The target is a head-tail connector protein from Eubacteriales.

Target sequence: MTLEELKSWIHVDFNDDDGKLEIIRCASIEYIEDALGRYNEKRAKQKLLVATLAEDMYEKNRYTVDDKDEKVRYIIKSIINQEQLIGDDFVK

Starting binder sequence: SLLEMLLSDREEAKEALEKGDYREALRLVARTAGAFIRAYPDNREVEDLFIKPAKLYIGYALNGGMSEKEKEDVMEIFDKLEEVYEEENN

Predicted structure:
């Protein structure tokens, strides 16, 4: 996911927060790599997870559970179910 | 050996936090949370415990360090994952 894609996802059309958004974007990708293995830009659901985490952190700047955490849960479950059915991203 | 990984990663993360190697402590809790979400993908608490380290990563990246509360949160995630392990295997 690029910074432009992230800004499009969260409807930010100004540049004032580009530095903050880039840090958030990179940290989200690092977490996914450390937790799940290789981040795959071509897997739309992993890209969506990054965007959803980054949106939550940018808009609310907090660590509490809310409605966006339910969306993140759905995305995580979908990724894990796809991995179990296909078995190709984490086993090889 | 998921329990063995958890206990080993927990001790290494504690040592890393004491040395100020916050990125390593975060890596360890992320790896453990990742192993748990793959092992117990339908467990609601595991889903929550997978989300929490992501927020700690972002906080660390933005602030350049970890507060005492954030360090406690790392260790709490490990402790709660251990509780999940016990529930799933009892």
């Amino acid at each position: 996911m690029t910074l432009e894609e992230l800004k499009s996802w969260i409807h930010v059309d100004f540049n004032d927060d580009d530095g903050k958004l880039e840090i958030i974007r990179c940290a989200s990708i690092e977490y996914i790599e450390d937790a799940l293995g290789r981040y795959n830009e071509k897997r739309a659901k992993q890209k969506l997870l990054v965007a959803t985490l980054a949106e939550d952190m940018y808009e609310k700047n907090r660590y509490t559970v809310d409605d966006k955490d339910e969306k993140v849960r759905y995305i995580i479950k979908s990724i894990i179910n796809q991995e179990q059915l296909i078995g190709d991203d984490f086993v090889k | 050996s998921l329990l063995e990984m958890l206990l080993s990663d927990r001790e290494e993360a504690k040592e890393a936090l004491e040395k100020g190697d916050y990125r390593e402590a975060l890596r360890l809790v992320a790896r453990t949370a990742g192993a748990f979400i793959r092992a117990y993908p339908d467990n609601r608490e595991v889903e929550d415990l997978f989300i929490k380290p992501a927020k700690l990563y972002i906080g660390y990246a933005l602030n350049g360090g970890m507060s005492e509360k954030e360090k406690e949160d790392v260790m709490e995630i490990f402790d709660k994952l251990e509780e999940v392990y016990e529930e799933e295997n009892n």

All structures and binding changes here were computed, not measured, and reflect how a model judged each variant's interface.

Round 1 put valine in place of Ala30 and leucine in place of Ile58 on the binder, and predicted binding fell far below the starting design, which stayed the baseline. Val30, in the binder's second helix, met the same target residues as alanine: Tyr31, Asp34 and Ala35. Leu58, in the third helix, kept the target's Ile24 and Met57 and added Tyr63. However, binder Arg38 lost its hydrogen bond to the backbone of target Ala35. The bulkier valine may have nudged the helices apart, though either substitution could have been responsible.

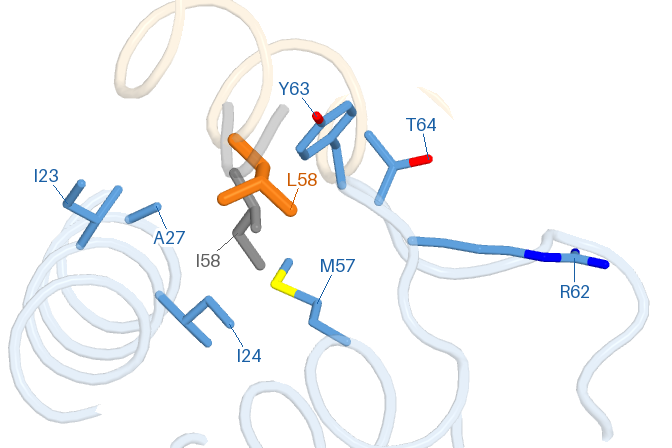
Leucine in place of Ile58 near target Ile24, Met57 and Tyr63, with the old side chain gray, the new one orange and target residues blue. The close-ups each come from a single predicted structure, whose polar contacts are dashed; the text follows the consensus of the predictions, so the two can differ.

Round 2 tried lysine in place of Arg23 and isoleucine in place of Ala54. The predicted effect on affinity was detrimental, and both were dropped. Arginine's broad charged tip had formed salt bridges with the target's Glu30 and Asp34, whereas lysine reached only Glu30. Ile54 stayed against target Tyr31 but exchanged Leu53 for Met57, perhaps because a branched side chain could not settle where alanine had.

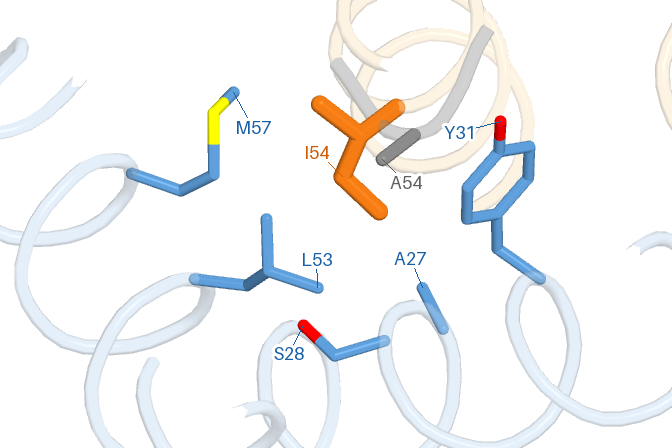
Isoleucine in place of Ala54, with target Tyr31, Leu53 and Met57.

Round 3 put histidine in place of Tyr57, and the prediction was that this strengthened binding. Tyrosine had rested on the target's Glu30, Tyr31 and Asp34, hydrogen bonding to Asp34. Histidine lay against Ala27, Glu30 and Tyr31 and bonded to Glu30 instead, while the binder's neighboring Ile58 gained contact with target Ala27 and Ser28. The smaller side chain plausibly let the helices nest more closely. This design became the baseline.

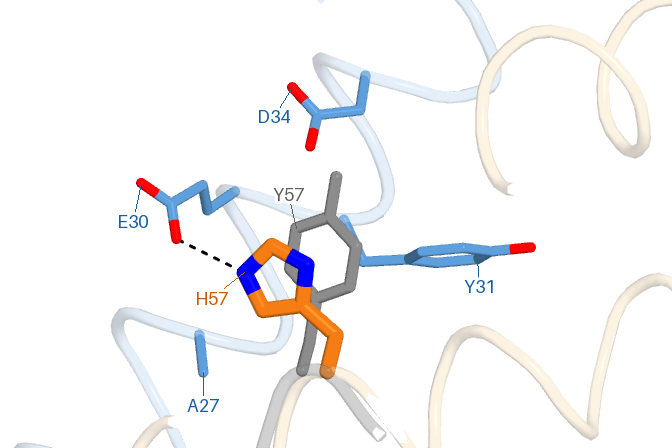
Histidine in place of Tyr57, with target Ala27, Glu30, Tyr31 and Asp34.

Introduced in round 4, valine in place of Gly34 was a large setback for predicted binding and was discarded. Glycine, in the second helix, had only grazed target Ala35. Valine pressed against it, but binder Phe50 lost the target's Ala35 and Leu36, and binder Ile37 lost target Ile76. Having no side chain here apparently left room for the neighbors to pack.

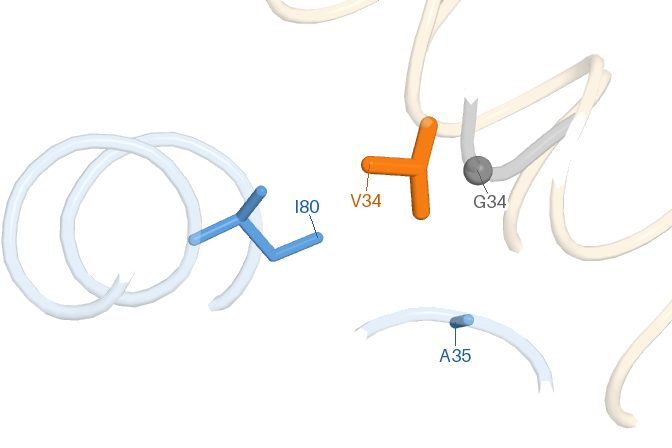
Valine in place of Gly34, with target Ala35 and Ile80.

In round 5, with isoleucine in place of Phe50 and leucine in place of Ile51, modelled affinity sank below the baseline, so neither was kept. The phenylalanine ring had reached from the third helix across the target's Tyr31, Ala35, Leu36 and Ile76. Isoleucine preserved the backbone hydrogen bond to Tyr31 but packed only against Ile76 and Lys77. Leu51 kept target Asp69 and Val72 while losing Ile76. Poorer coverage of this hydrophobic patch was a likely cause.

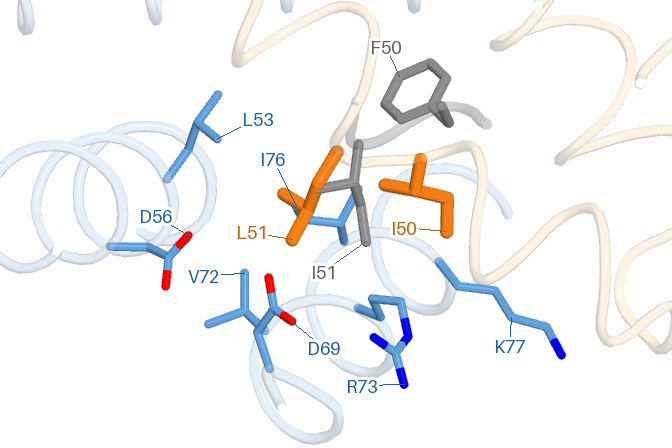
Isoleucine in place of Phe50 and leucine in place of Ile51, with target Asp69, Val72, Ile76 and Lys77.

Round 6 put histidine in place of Arg31 and glutamine in place of His57 on the binder. Predicted binding was flat, and the baseline stood. Either residue at position 31 merely brushed the target's Asp34 and Ala35. Gln57 kept target Tyr31, gave up Ala27 and Glu30, and hydrogen bonded to Asp34. This suggested that histidine's earlier advantage owed more to shedding tyrosine's bulk than to a particular hydrogen bond.

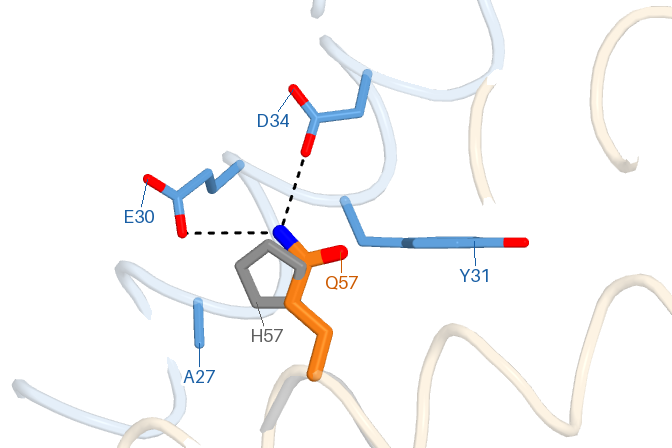
Glutamine in place of His57, with target Ala27, Glu30, Tyr31 and Asp34.

Round 7 tried valine in place of Asp48 and tyrosine in place of Phe50. The expected effect on affinity was strongly detrimental, and the pair was set aside. Valine could not replace aspartate's salt bridge to target Arg73. Tyr50 lay against the target's Arg73 and Ile76 but no longer packed with Tyr31, Ala35 or Leu36, possibly because its hydroxyl was hard to bury there. The two costs could not be separated.

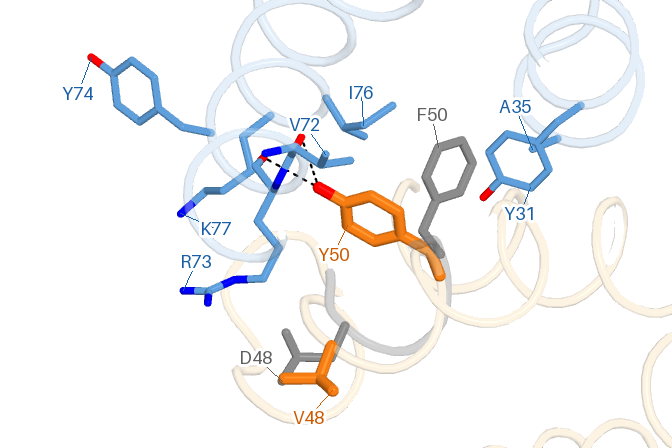
Tyrosine in place of Phe50 and valine in place of Asp48, with target Tyr31, Ala35, Arg73 and Ile76.

Round 8 brought glutamate in place of Asp48 and methionine in place of Ala54, which together were predicted to weaken binding and were not kept. Glu48 retained the salt bridge to target Arg73, and Met54 added target Ser28 to alanine's partners, Tyr31 and Leu53. Binder Ile58 lost its own contact with that serine, hinting at crowding, but the contacts offered no clear explanation.

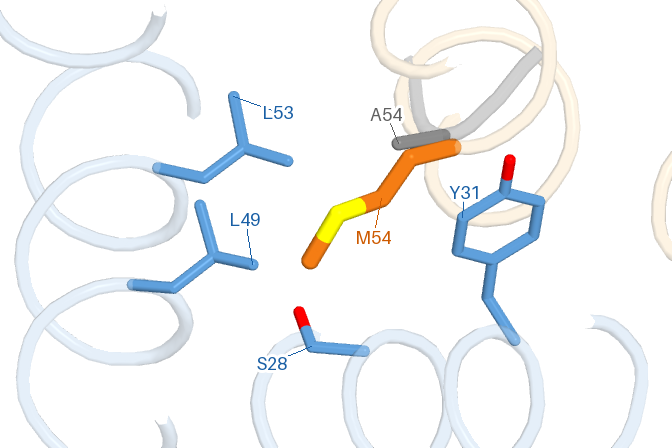
Methionine in place of Ala54, with target Ser28, Tyr31 and Leu53.

In round 9, with valine in place of Arg44, computed affinity stayed about level, and the baseline was retained. Early in the third helix, arginine had formed a salt bridge with target Glu70 while lying against the positively charged Arg73. Valine made no lasting contact with the target. Losing an attraction and a repulsion together may have roughly cancelled out.

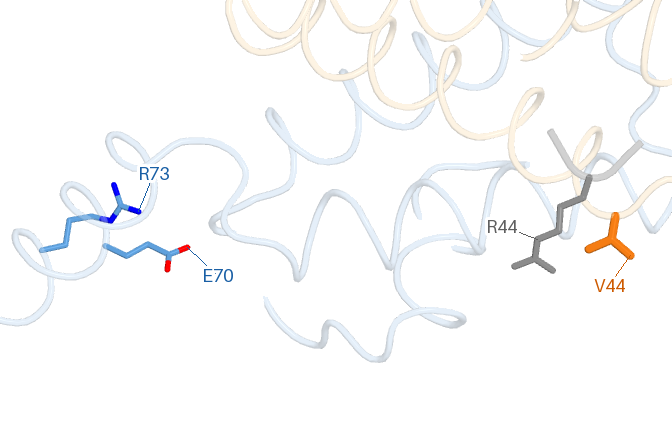
Valine in place of Arg44, with target Glu70 and Arg73.

Introduced together in round 10, phenylalanine in place of Ala30 and serine in place of Phe50 were a major setback for predicted binding, and both were dropped. Small, polar Ser50 only skimmed the target's Tyr31 and Ile76. Phe30 kept target Tyr31 and Ala35 and traded Asp34 for Ile80. A new ring on the second helix apparently could not stand in for the one removed from the third.

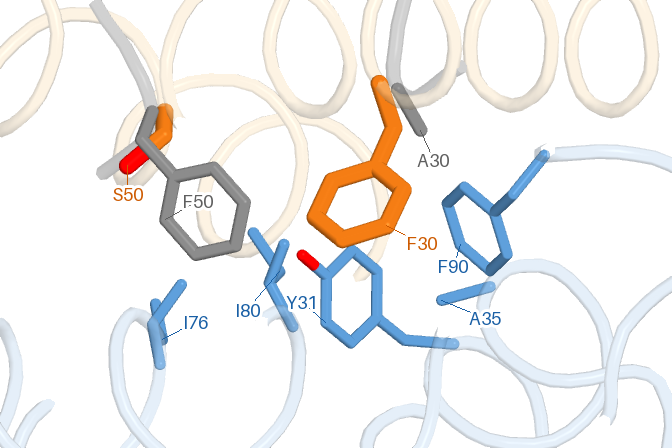
Phenylalanine in place of Ala30 and serine in place of Phe50 near target Tyr31, Ala35, Ile76 and Ile80, with the old binder overlaid on the new pose.

Round 11 put proline in place of Lys55 and valine in place of Leu62 on the binder. Predicted binding went down, leaving the baseline unchanged. Proline still touched target Met57 but lost lysine's salt bridges to Asp56 and Asp69, and it may also have strained the helix, since it lacks a backbone amide hydrogen. The shorter Val62 scarcely reached target Ile23, where leucine had rested on both Ile23 and Ile24.

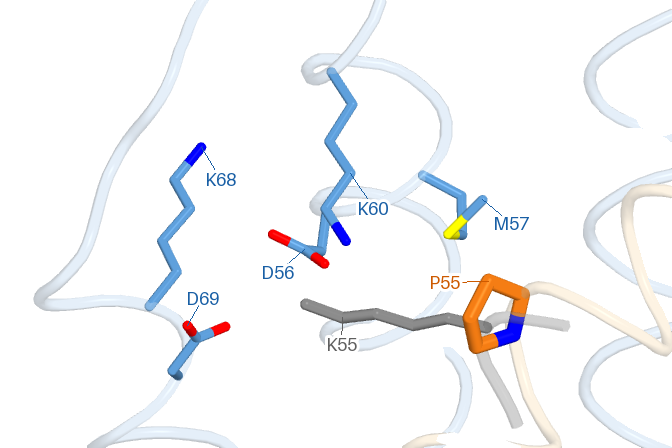
Proline in place of Lys55, with target Asp56, Met57 and Asp69.

Round 12 tried arginine in place of both Glu47 and Lys55. The predicted effect on affinity was beneficial, and both joined His57 in the baseline. Arg47 gained a hydrogen bond to the backbone of target Arg73, although it turned a salt bridge with target Lys77 into a meeting of like charges. Binder Asp48 also gained packing against that target arginine. Arg55 kept lysine's partners, including the salt bridges to target Asp56 and Asp69. The contacts explained the gain only partly, and neither substitution could be credited alone.

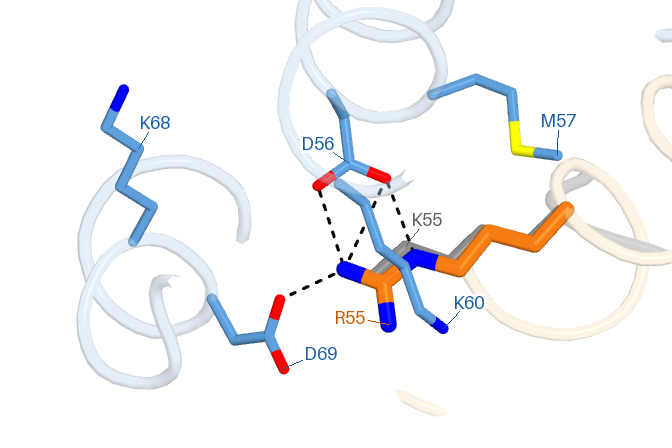
Arginine in place of Lys55, with target Asp56, Met57, Lys60 and Asp69.

Round 13 brought serine in place of Ala30 and threonine in place of Ala33, which were predicted to weaken binding greatly and were discarded. Ser30 kept the target's Tyr31 and Asp34 but lost Ala35, while position 33 remained at the fringe of target Tyr31. Binder Arg47 also lost its hydrogen bond to the target backbone. Alanine may have suited this spot by being both small and nonpolar, and it favors a helix more than either replacement does.

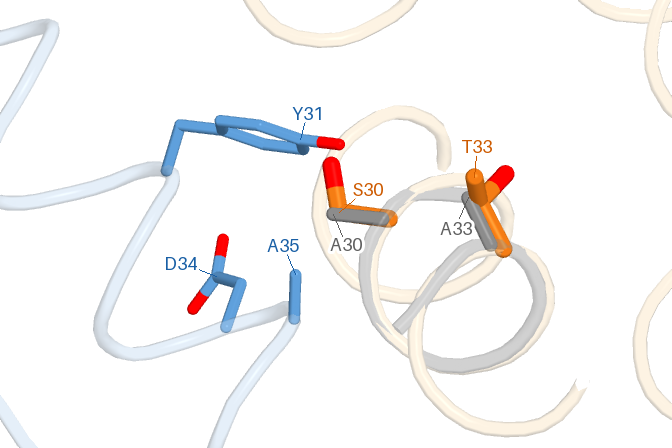
Serine in place of Ala30 and threonine in place of Ala33, with target Tyr31, Asp34 and Ala35.

In round 14, with valine in place of Ile58, modelled affinity stayed close to the baseline, which kept its isoleucine. One carbon smaller, valine held on to the target's Ile24, Ala27 and Met57 but let go of Ser28, and binder Ala54 lost target Leu53. The remaining hydrophobic packing seemed to be enough.

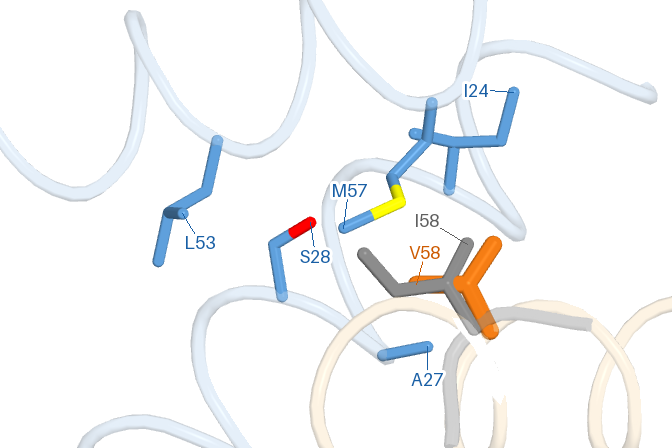
Valine in place of Ile58, with target Ile24, Ala27, Ser28 and Met57.

Introduced in round 15, glutamine in place of Arg23 and leucine in place of the binder's Ala35 were a setback for predicted binding and went no further. Neutral glutamine lost the salt bridges to target Glu30 and Asp34 and found no stable partner. Binder position 35 hardly met the target before or after. As in round 2, this pointed toward the lost arginine without isolating it.

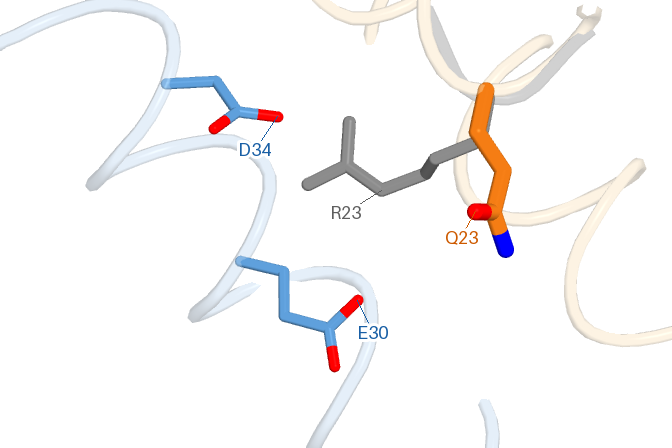
Glutamine in place of Arg23, with target Glu30 and Asp34.

Round 16 put serine in place of Pro53 on the binder. Predicted binding was essentially flat, so proline stayed. Serine kept the packing against target Tyr31 and added a hydrogen bond to it. Such a bond can merely replace one with water, which may be why it brought no clear gain.

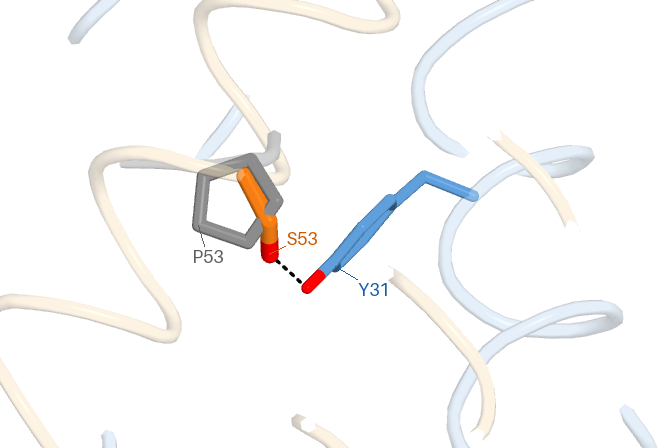
Serine in place of Pro53, with target Tyr31.

Round 17 tried phenylalanine in place of Arg31 and lysine in place of Ile37. The computed effect on affinity was strongly detrimental, and neither was kept. Binder position 31 remained peripheral, while Lys37 kept target Ile80 and added Ile86. The binder shifted on the target, however, and its Phe50 lost target Ile76. Placing a charge among hydrophobic side chains was a plausible cause, though the new ring could have contributed.

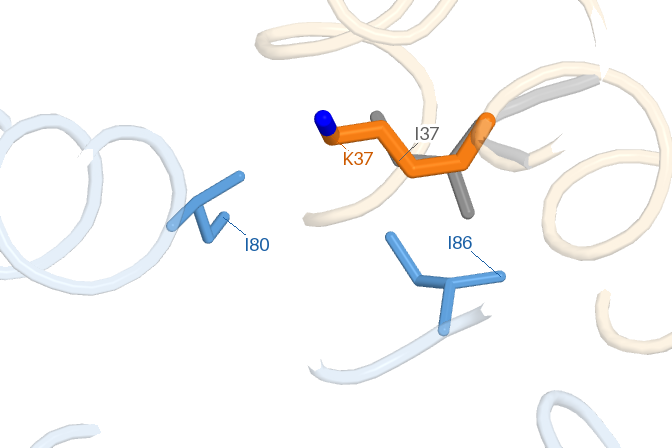
Lysine in place of Ile37 near target Ile80 and Ile86, with the old binder overlaid on the new pose.

Round 18 brought isoleucine in place of Ala30 and asparagine in place of Ile58. The prediction was much weaker binding, and the baseline stood. The binder could not be placed reliably on the target, so there were no new contacts to read. Extra bulk near target Tyr31 and Ala35, or a polar amide facing target Ile24 and Met57, might have spoiled the fit.

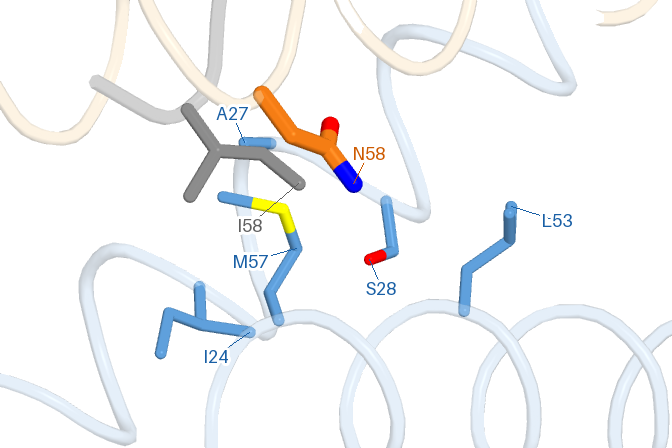
Asparagine in place of Ile58, with target Ile24, Ala27, Ser28 and Met57.

The best design overall came from round 12, carrying histidine in place of Tyr57 and arginine in place of both Glu47 and Lys55. Its predicted binding was far better than the starting design's, and its interface was modelled with confidence.

Final binder sequence: SLLEMLLSDREEAKEALEKGDYREALRLVARTAGAFIRAYPDNREVRDLFIKPARLHIGYALNGGMSEKEKEDVMEIFDKLEEVYEEENN

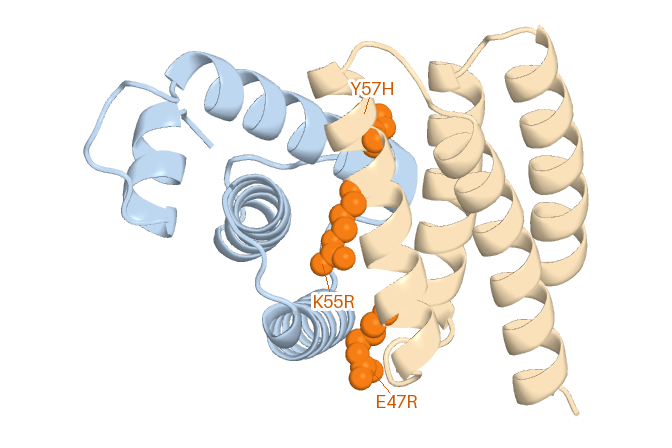
The final complex, with the target pale blue, the binder pale orange and the side chains that differ from the start as orange spheres.

Against this target, the predictions favored a hydrophobic face built mainly on the binder's third helix. Phenylalanine at position 50 covered the target's Tyr31, Ile32, Ala35, Leu36 and Ile76. Aliphatic side chains extended that face: binder Ile51 on target Val72 and Ile76, binder Ile37 on target Ile80, isoleucine or valine at 58 on target Ile24 and Met57, and binder Leu62 on target Ile23 and Ile24. At binder position 57, histidine was preferred to tyrosine, the only gain traced to a single substitution, and glutamine appeared acceptable.

Around that face, the favored design paired binder Arg23 with target Glu30 and Asp34, binder Asp48 with target Arg73, and binder Arg55 with target Asp56 and Asp69, while its Arg47 reached the target backbone. Binder positions 44 and 53 tolerated the substitutions tried.

The predictions also favored keeping the binder's Gly34, Ala30 and Ala54 small. The evidence was direct for the glycine, but the alanines were only ever changed alongside another residue. With the same caution about paired substitutions, the predictions argued against replacing the binder's Phe50 or Arg23, putting proline at 55, or bringing a charged or polar side chain to 37 or 58.